Tuning a Minibinder for a Mycofactocin System Regulator

The target was the mycofactocin system transcriptional regulator from Micrococcales.

Target sequence: MSAPYAIGTRRGRAPSTTRAELARIGLDLFIARGFDAVTVEDVAAAAGIGRRTFFRYFPSKNDLAWGDFGALLDEFRARLAAAPDDQPMIEAIRDAVHRFNDVPADERDRHRHRMQILLGTPGLVAHSTVRYAAWRAVIADFVARRRGVPAHEALPQAVAWACLGISLSAYEQWLMAPEADLLAVIDAAFRGLREVFSDVAWDGGPRR

Starting binder sequence: SLTRRERILLFFLEGFKGLFSPNPDEVYEDFKKQLPEFFKDADPEERELIRKQFKAFKALYNFLRNR

Predicted structure:
Amino acid sequence: MSAPYAIGTRRGRAPSTTRAELARIGLDLFIARGFDAVTVEDVAAAAGIGRRTFFRYFPSKNDLAWGDFGALLDEFRARLAAAPDDQPMIEAIRDAVHRFNDVPADERDRHRHRMQILLGTPGLVAHSTVRYAAWRAVIADFVARRRGVPAHEALPQAVAWACLGISLSAYEQWLMAPEADLLAVIDAAFRGLREVFSDVAWDGGPRR
Amino acid sequence: SLTRRERILLFFLEGFKGLFSPNPDEVYEDFKKQLPEFFKDADPEERELIRKQFKAFKALYNFLRNR
Repeated sequence: MSAPYAIGTRRGRAPSTTRAELARIGLDLFIARGFDAVTVEDVAAAAGIGRRTFFRYFPSKNDLAWGDFGALLDEFRARLAAAPDDQPMIEAIRDAVHRFNDVPADERDRHRHRMQILLGTPGLVAHSTVRYAAWRAVIADFVARRRGVPAHEALPQAVAWACLGISLSAYEQWLMAPEADLLAVIDAAFRGLREVFSDVAWDGGPRR
Repeated sequence: SLTRRERILLFFLEGFKGLFSPNPDEVYEDFKKQLPEFFKDADPEERELIRKQFKAFKALYNFLRNR
């Protein structure tokens, strides 16, 4: 287990109003003490804010563990929306998934601990389905636009689920092997799916 | 405890992950054996969720198998 470390800035003044700073403080406490042992009050106190102000930023401790997932999702959506029309669909998706999971070197240990908490805490695993659905929807919407089909159809959904399954399996493998390269694991799995992303024979028929 | 919707989505998540194992035919057949349990007490919205996700699951399985 990594040693605890100081937050590095003055408490209560400098980033007391940002969602990202509150999320970082909360995550550091979860890492140091364990998710279940940390209360909303503990996080609020460490951030120099009141309980009411905490809830203005995050509805729950569970939401805090995800950090600013909304901002990451917005960036993910924007990257796919900006993909050139002549870029192959599979290349655009692969690039966006890689960028979504490409954590700066100085943040990798914290991200590893975040994923240990998110994937290893039963209550958080159960509540992750909303965020996974939102993540899948970004991919499904992109596939739907490129193929001219509704996003709820089997093809957009199958591609989106495949990307999620690959990403989570890669994280599980990465958490078990400290020296593994997360992005290399993801890329290897994408090579196994090349035909699924680039050329699809639909056998289910039209939407009902 | 888990809601029924959460259990359904987690079941599909494990199934989709398993299709990338060395033995996707086994995963697909085992998945189909377990699927009726989720229909057992499902309301109409849950039944529709299961149908939509299984259609996607089957489509992915077929694509992988035709490799």

Every structure and binding outcome here was computed, and nothing was measured.

The first step made F12G/L13Y/K17A in the binder's first helix, and the variant's predicted affinity decreased sharply. F12 and L13 had packed against the target's W161, with L13 also reaching Y132, L164 and L168, while K17 had formed a salt bridge to the target's E172. The variant could not be placed reliably on the target. Losing an aromatic ring, crowding a hydrophobic patch or removing a charge could each have contributed.

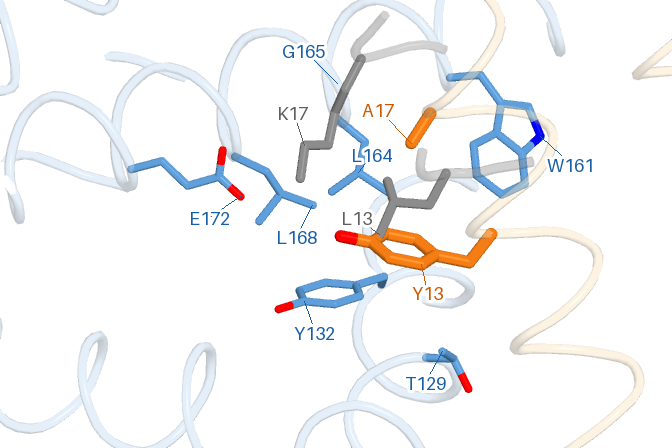
L13Y and K17A near target W161, L164 and E172, with old side chains gray, new ones orange and target residues blue. Dashes in these pictures mark polar contacts in a single prediction; only those that persist from model to model count as bonds in the text.

Q53K, in the third helix, was flagged for a large predicted affinity loss. Q53 had packed on and hydrogen-bonded to the target's W161, whereas the lysine variant had no dependable binding geometry. A positive charge may be unwelcome so near the target's R136.

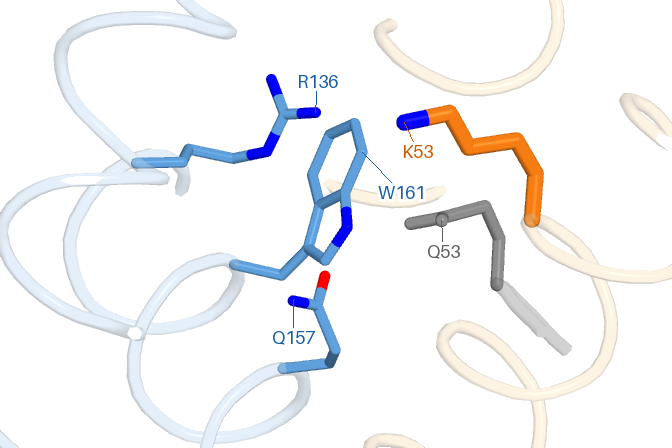
Q53K beside target R136, Q157 and W161.

After L9D/L13I/R67H, the binder was predicted to bind much more tightly. D9 kept contact with the target's T129 but left W161, and I13 lay against T129, Y132 and W161. In the terminal loop, H67 gave up the arginine's salt bridge to target E195. Binder K17 and F20 gained packing, while Q53 lost its hydrogen bond. These mixed changes singled out no cause, and all three mutations were carried into the current lead.

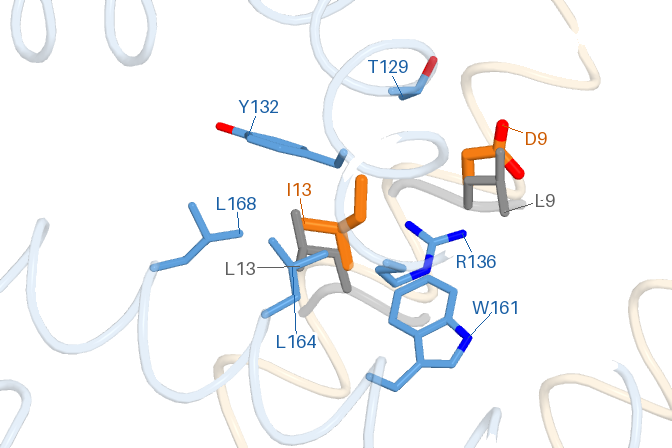
L13I and L9D near target T129, Y132 and W161.

Once L60F was introduced into the third helix, the modelled interaction weakened. Phenylalanine kept the leucine's contact with target A162 and added L193, but binder E6 and I13 lost contacts farther away. The larger ring may have shifted the whole binder, and leucine was retained.

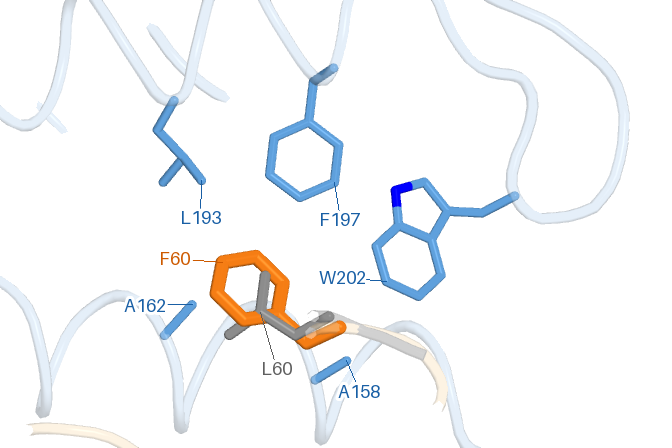
L60F near target A162, L193 and F197.

The L10W/Q53W/H67Y variant's predicted affinity fell steeply. L10 had rested on the target's V125 and T129 and Q53 on W161, while H67 had only grazed V196. With larger aromatics at all three sites, no convincing complex emerged. Crowding was plausible, but could not be traced to one site.

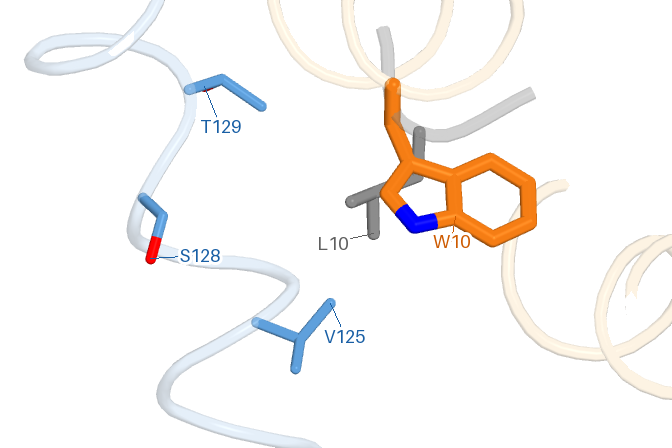
L10W beside target V125, S128 and T129.

A59L was flagged for a predicted affinity gain. In the current lead, this third-helix alanine had made no consistent contact, whereas leucine reached the target's W202. The longer side chain probably buried hydrophobic surface that a methyl group could not cover, and the mutation was carried forward.

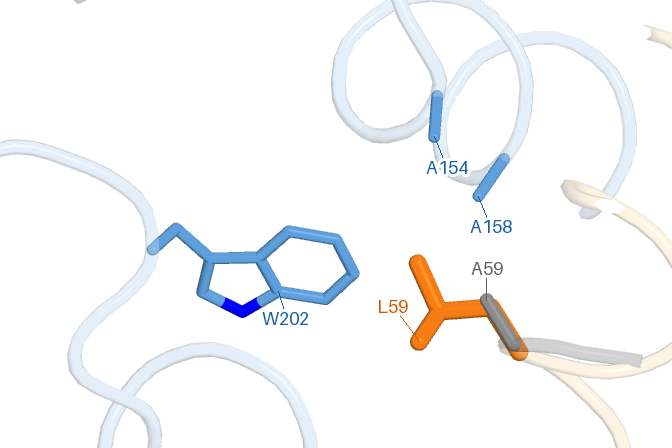
A59L near target A154, A158 and W202.

After L10M/K17N/Q53T, the binder was expected to bind more loosely. M10 kept the leucine's partners and added target A126, and T53 packed on W161. However, K17 had lain against the target's L168 and S169, and the shorter asparagine only skimmed that region. Lost reach was one possible explanation, though the three effects could not be separated.

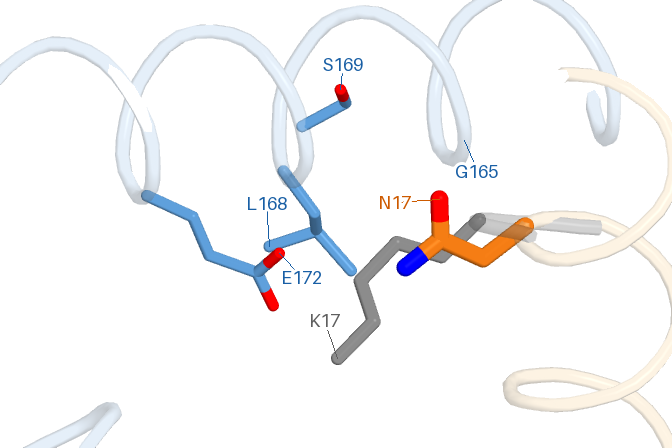
K17N near target G165, L168, S169 and E172.

With E6R introduced into the first helix, the predicted interaction persisted essentially unaltered. Glutamate had packed on the target's A126, while arginine brushed A126, H127 and T129. Tolerance of a charge reversal suggested a peripheral site, and E6 stayed.

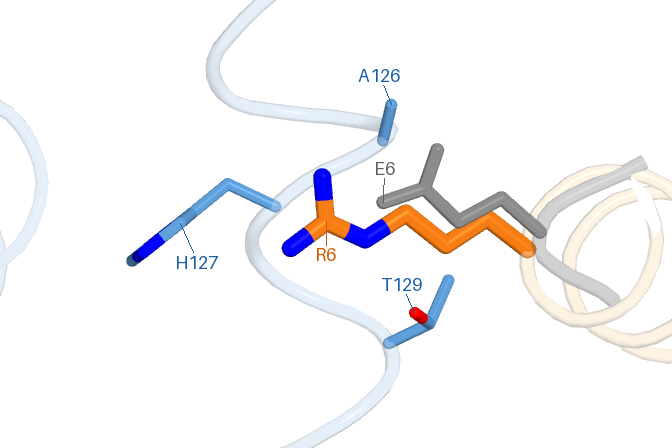
E6R beside target A126, H127 and T129.

The D9S variant's computed affinity was maintained. Serine touched the target's T129 just as aspartate had, implying that a negative charge was not needed here. The current lead kept D9.

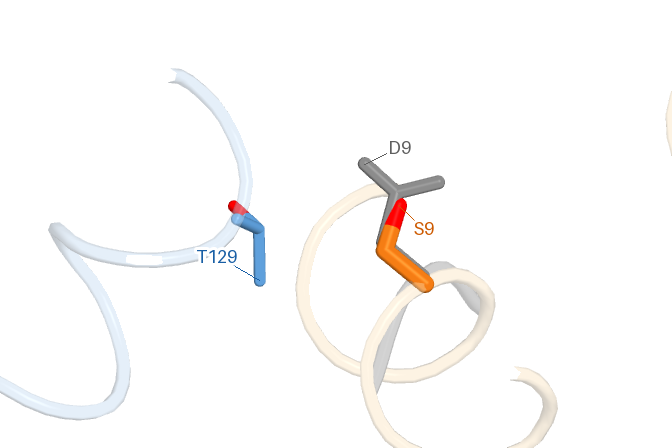
D9S beside target T129.

D9Y/F16L/H67R was flagged for a large loss of predicted affinity. D9 had contacted the target's T129 and F16 its W161, while H67 now packed on E195 and V196 and hydrogen-bonded to the E195 backbone. The variant's placement was uncertain. Because R67 had been compatible with the starting complex, added bulk at position 9 or the missing ring at 16 seemed likelier causes, but neither was tested alone.

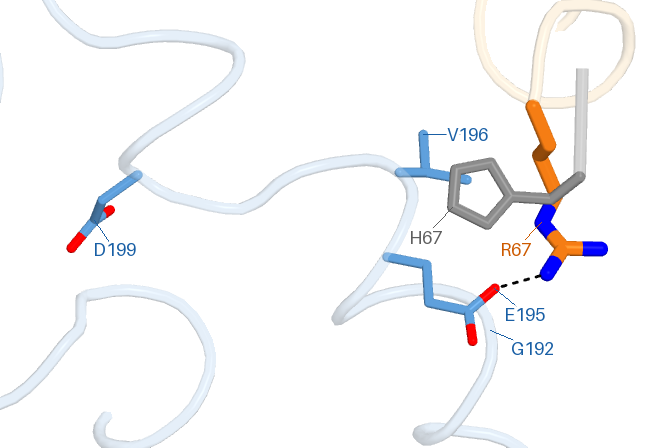
H67R near target E195, V196 and D199.

After F12R/K17Q/F20V, the binder was predicted to bind far more loosely. F12 had packed on the target's W161, K17 on L168 and S169, and F20 on A162, G165 and I166. No reliable arrangement was found for the variant, perhaps because so much of the first helix's nonpolar face had been shortened or made charged.

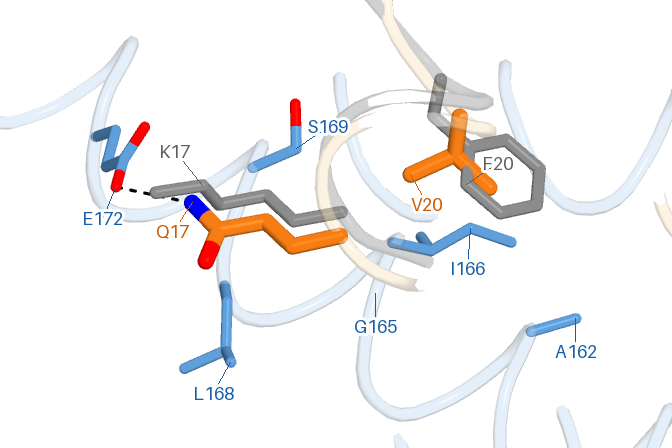
F20V and K17Q near target A162, G165, I166 and L168.

Once E6S/I13L/K55V was introduced, the modelled interaction remained about as strong. S6 hydrogen-bonded to the target's T129 and A126 backbone, and L13 regained L164 and L168. In the third helix, V55 had less hold on target A154 than lysine had, and binder K17 and F20 also lost some packing. Gains and losses may have cancelled, and none of the mutations was kept.

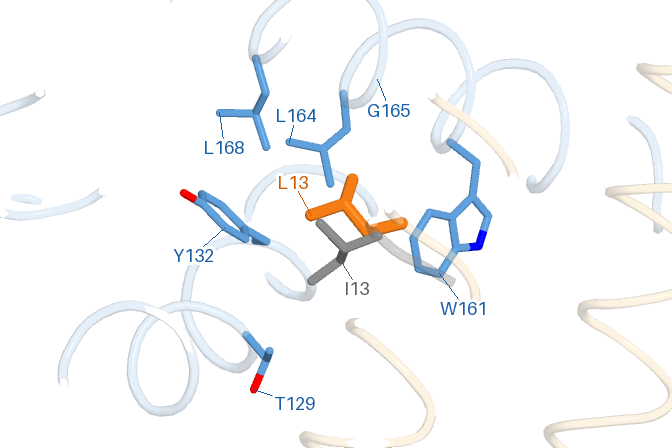
I13L near target Y132, W161, L164 and L168.

The K52W variant's predicted affinity decreased. This third-helix lysine had scarcely reached the target's H152, whereas tryptophan packed on H152 and E153. The added contacts did not explain the loss, although a large hydrophobic ring may suit this polar edge poorly.

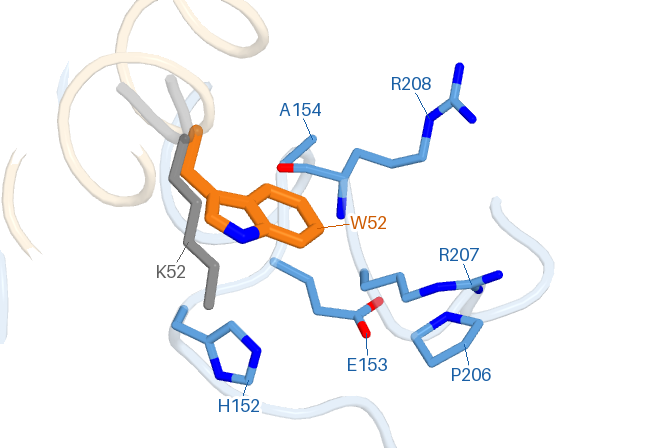
K52W near target H152, E153 and A154.

E6M was flagged as making little difference to predicted affinity. Methionine packed on the target's H127 in place of A126, and binder H67 picked up target D199. Position 6 again appeared indifferent to side-chain chemistry, and the current lead stood.

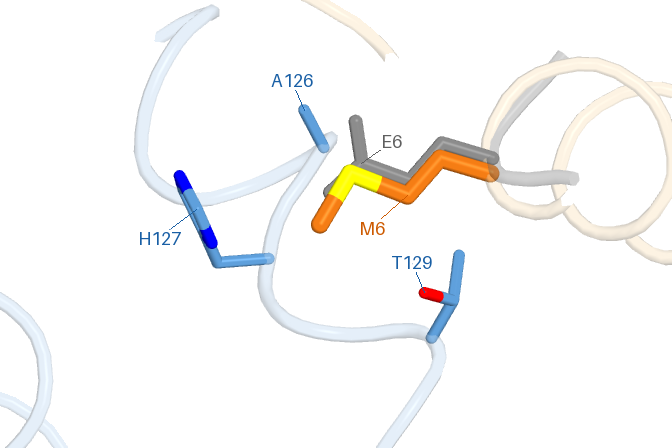
E6M beside target A126, H127 and T129.

After L64W, near the end of the third helix, the binder was expected to bind much as before. Leucine had lightly touched the target's V196, and tryptophan lay on G192 instead, while binder F63 lost target V200. The extra bulk apparently traded one contact for another, and it was not adopted.

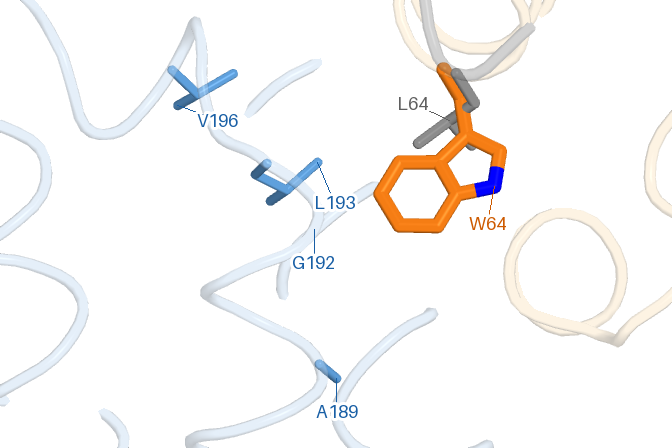
L64W near target G192, L193 and V196.

Once F20L was introduced into the first helix, the predicted interaction strengthened. Leucine preserved packing on the target's A162, G165 and I166, although the backbone hydrogen bond to S169 disappeared, and binder K17 moved from S169 to G165. Leucine may fit this shallow helical surface better than a rigid ring, while reaching farther than the valine tried earlier. F20L joined the current lead.

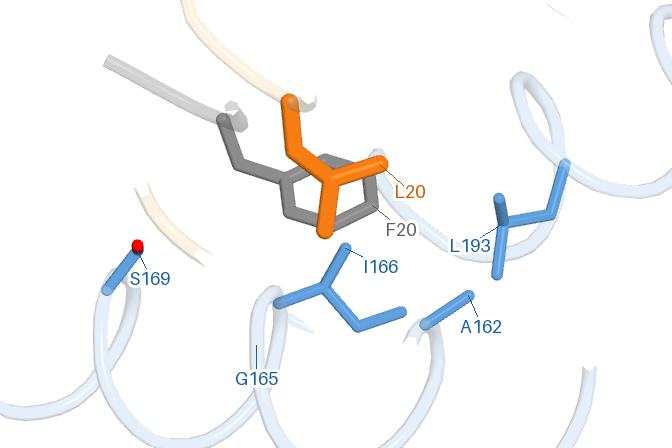
F20L near target A162, G165 and I166.

The F12E variant's computed affinity dropped sharply. Glutamate still touched the target's W161, but it offered a carboxylate where there had been a hydrophobic ring. This single mutation suggested that W161 needs a nonpolar partner here, consistent with the losses in variants carrying G12 or R12.

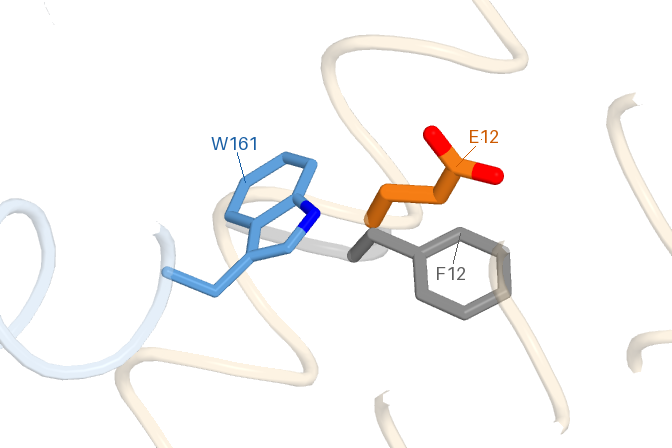
F12E beside target W161.

A56G, in the third helix, was flagged for a large predicted affinity loss. Alanine had packed on the target's Q157 and A158, whereas glycine made only glancing contact with A154 and A158. Removing the methyl group probably left a gap, and glycine also tends to destabilize helices.

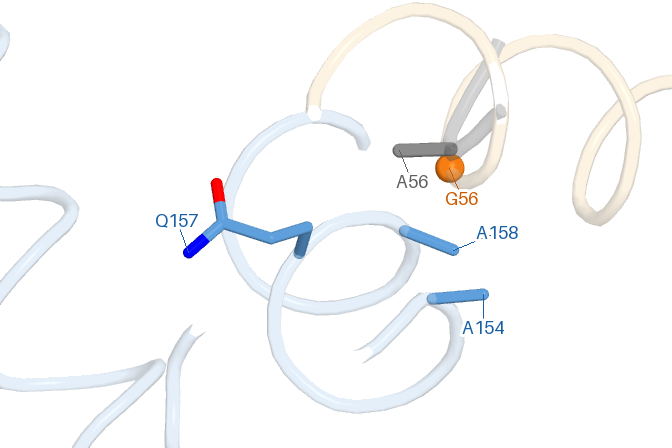
A56G near target A154, Q157 and A158.

The best design overall was L9D/L13I/F20L/A59L/R67H. It had a confidently modelled interface and was predicted to bind far better than the starting binder.

Final binder sequence: SLTRRERIDLFFIEGFKGLLSPNPDEVYEDFKKQLPEFFKDADPEERELIRKQFKAFKLLYNFLRNH

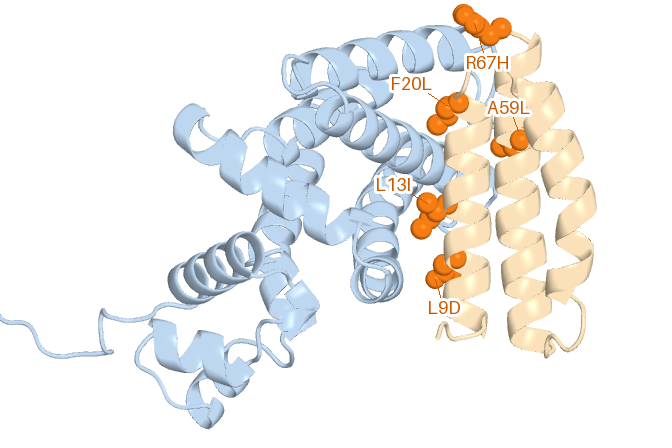
The final complex, with the target pale blue, the binder pale orange and side chains that differ from the start shown as orange spheres.

The predictions favor a binder that surrounds the target's W161 with hydrophobic side chains: phenylalanine at 12 and 16 and isoleucine or leucine at 13, with neutral Q53 alongside. Single mutations support F12 and Q53 most directly. Along the same target helix, they favor leucine over phenylalanine at binder positions 20 and 60, a snug alanine at 56, and leucine at 59, which in the final model covered target A154, L155 and A158. Binder L10 on target V125 and T129, K17 paired with E172, and F63 on L155, F197 and V200 extend the interface, although their individual contributions were not isolated.

At the margins, the predictions allow varied chemistry at binder position 6, aspartate or serine at 9, and leucine or tryptophan at 64. They disfavor acid at 12, lysine at 53, glycine at 56 and large aromatics at 52 or 60, even where the bigger side chain touches more of the target.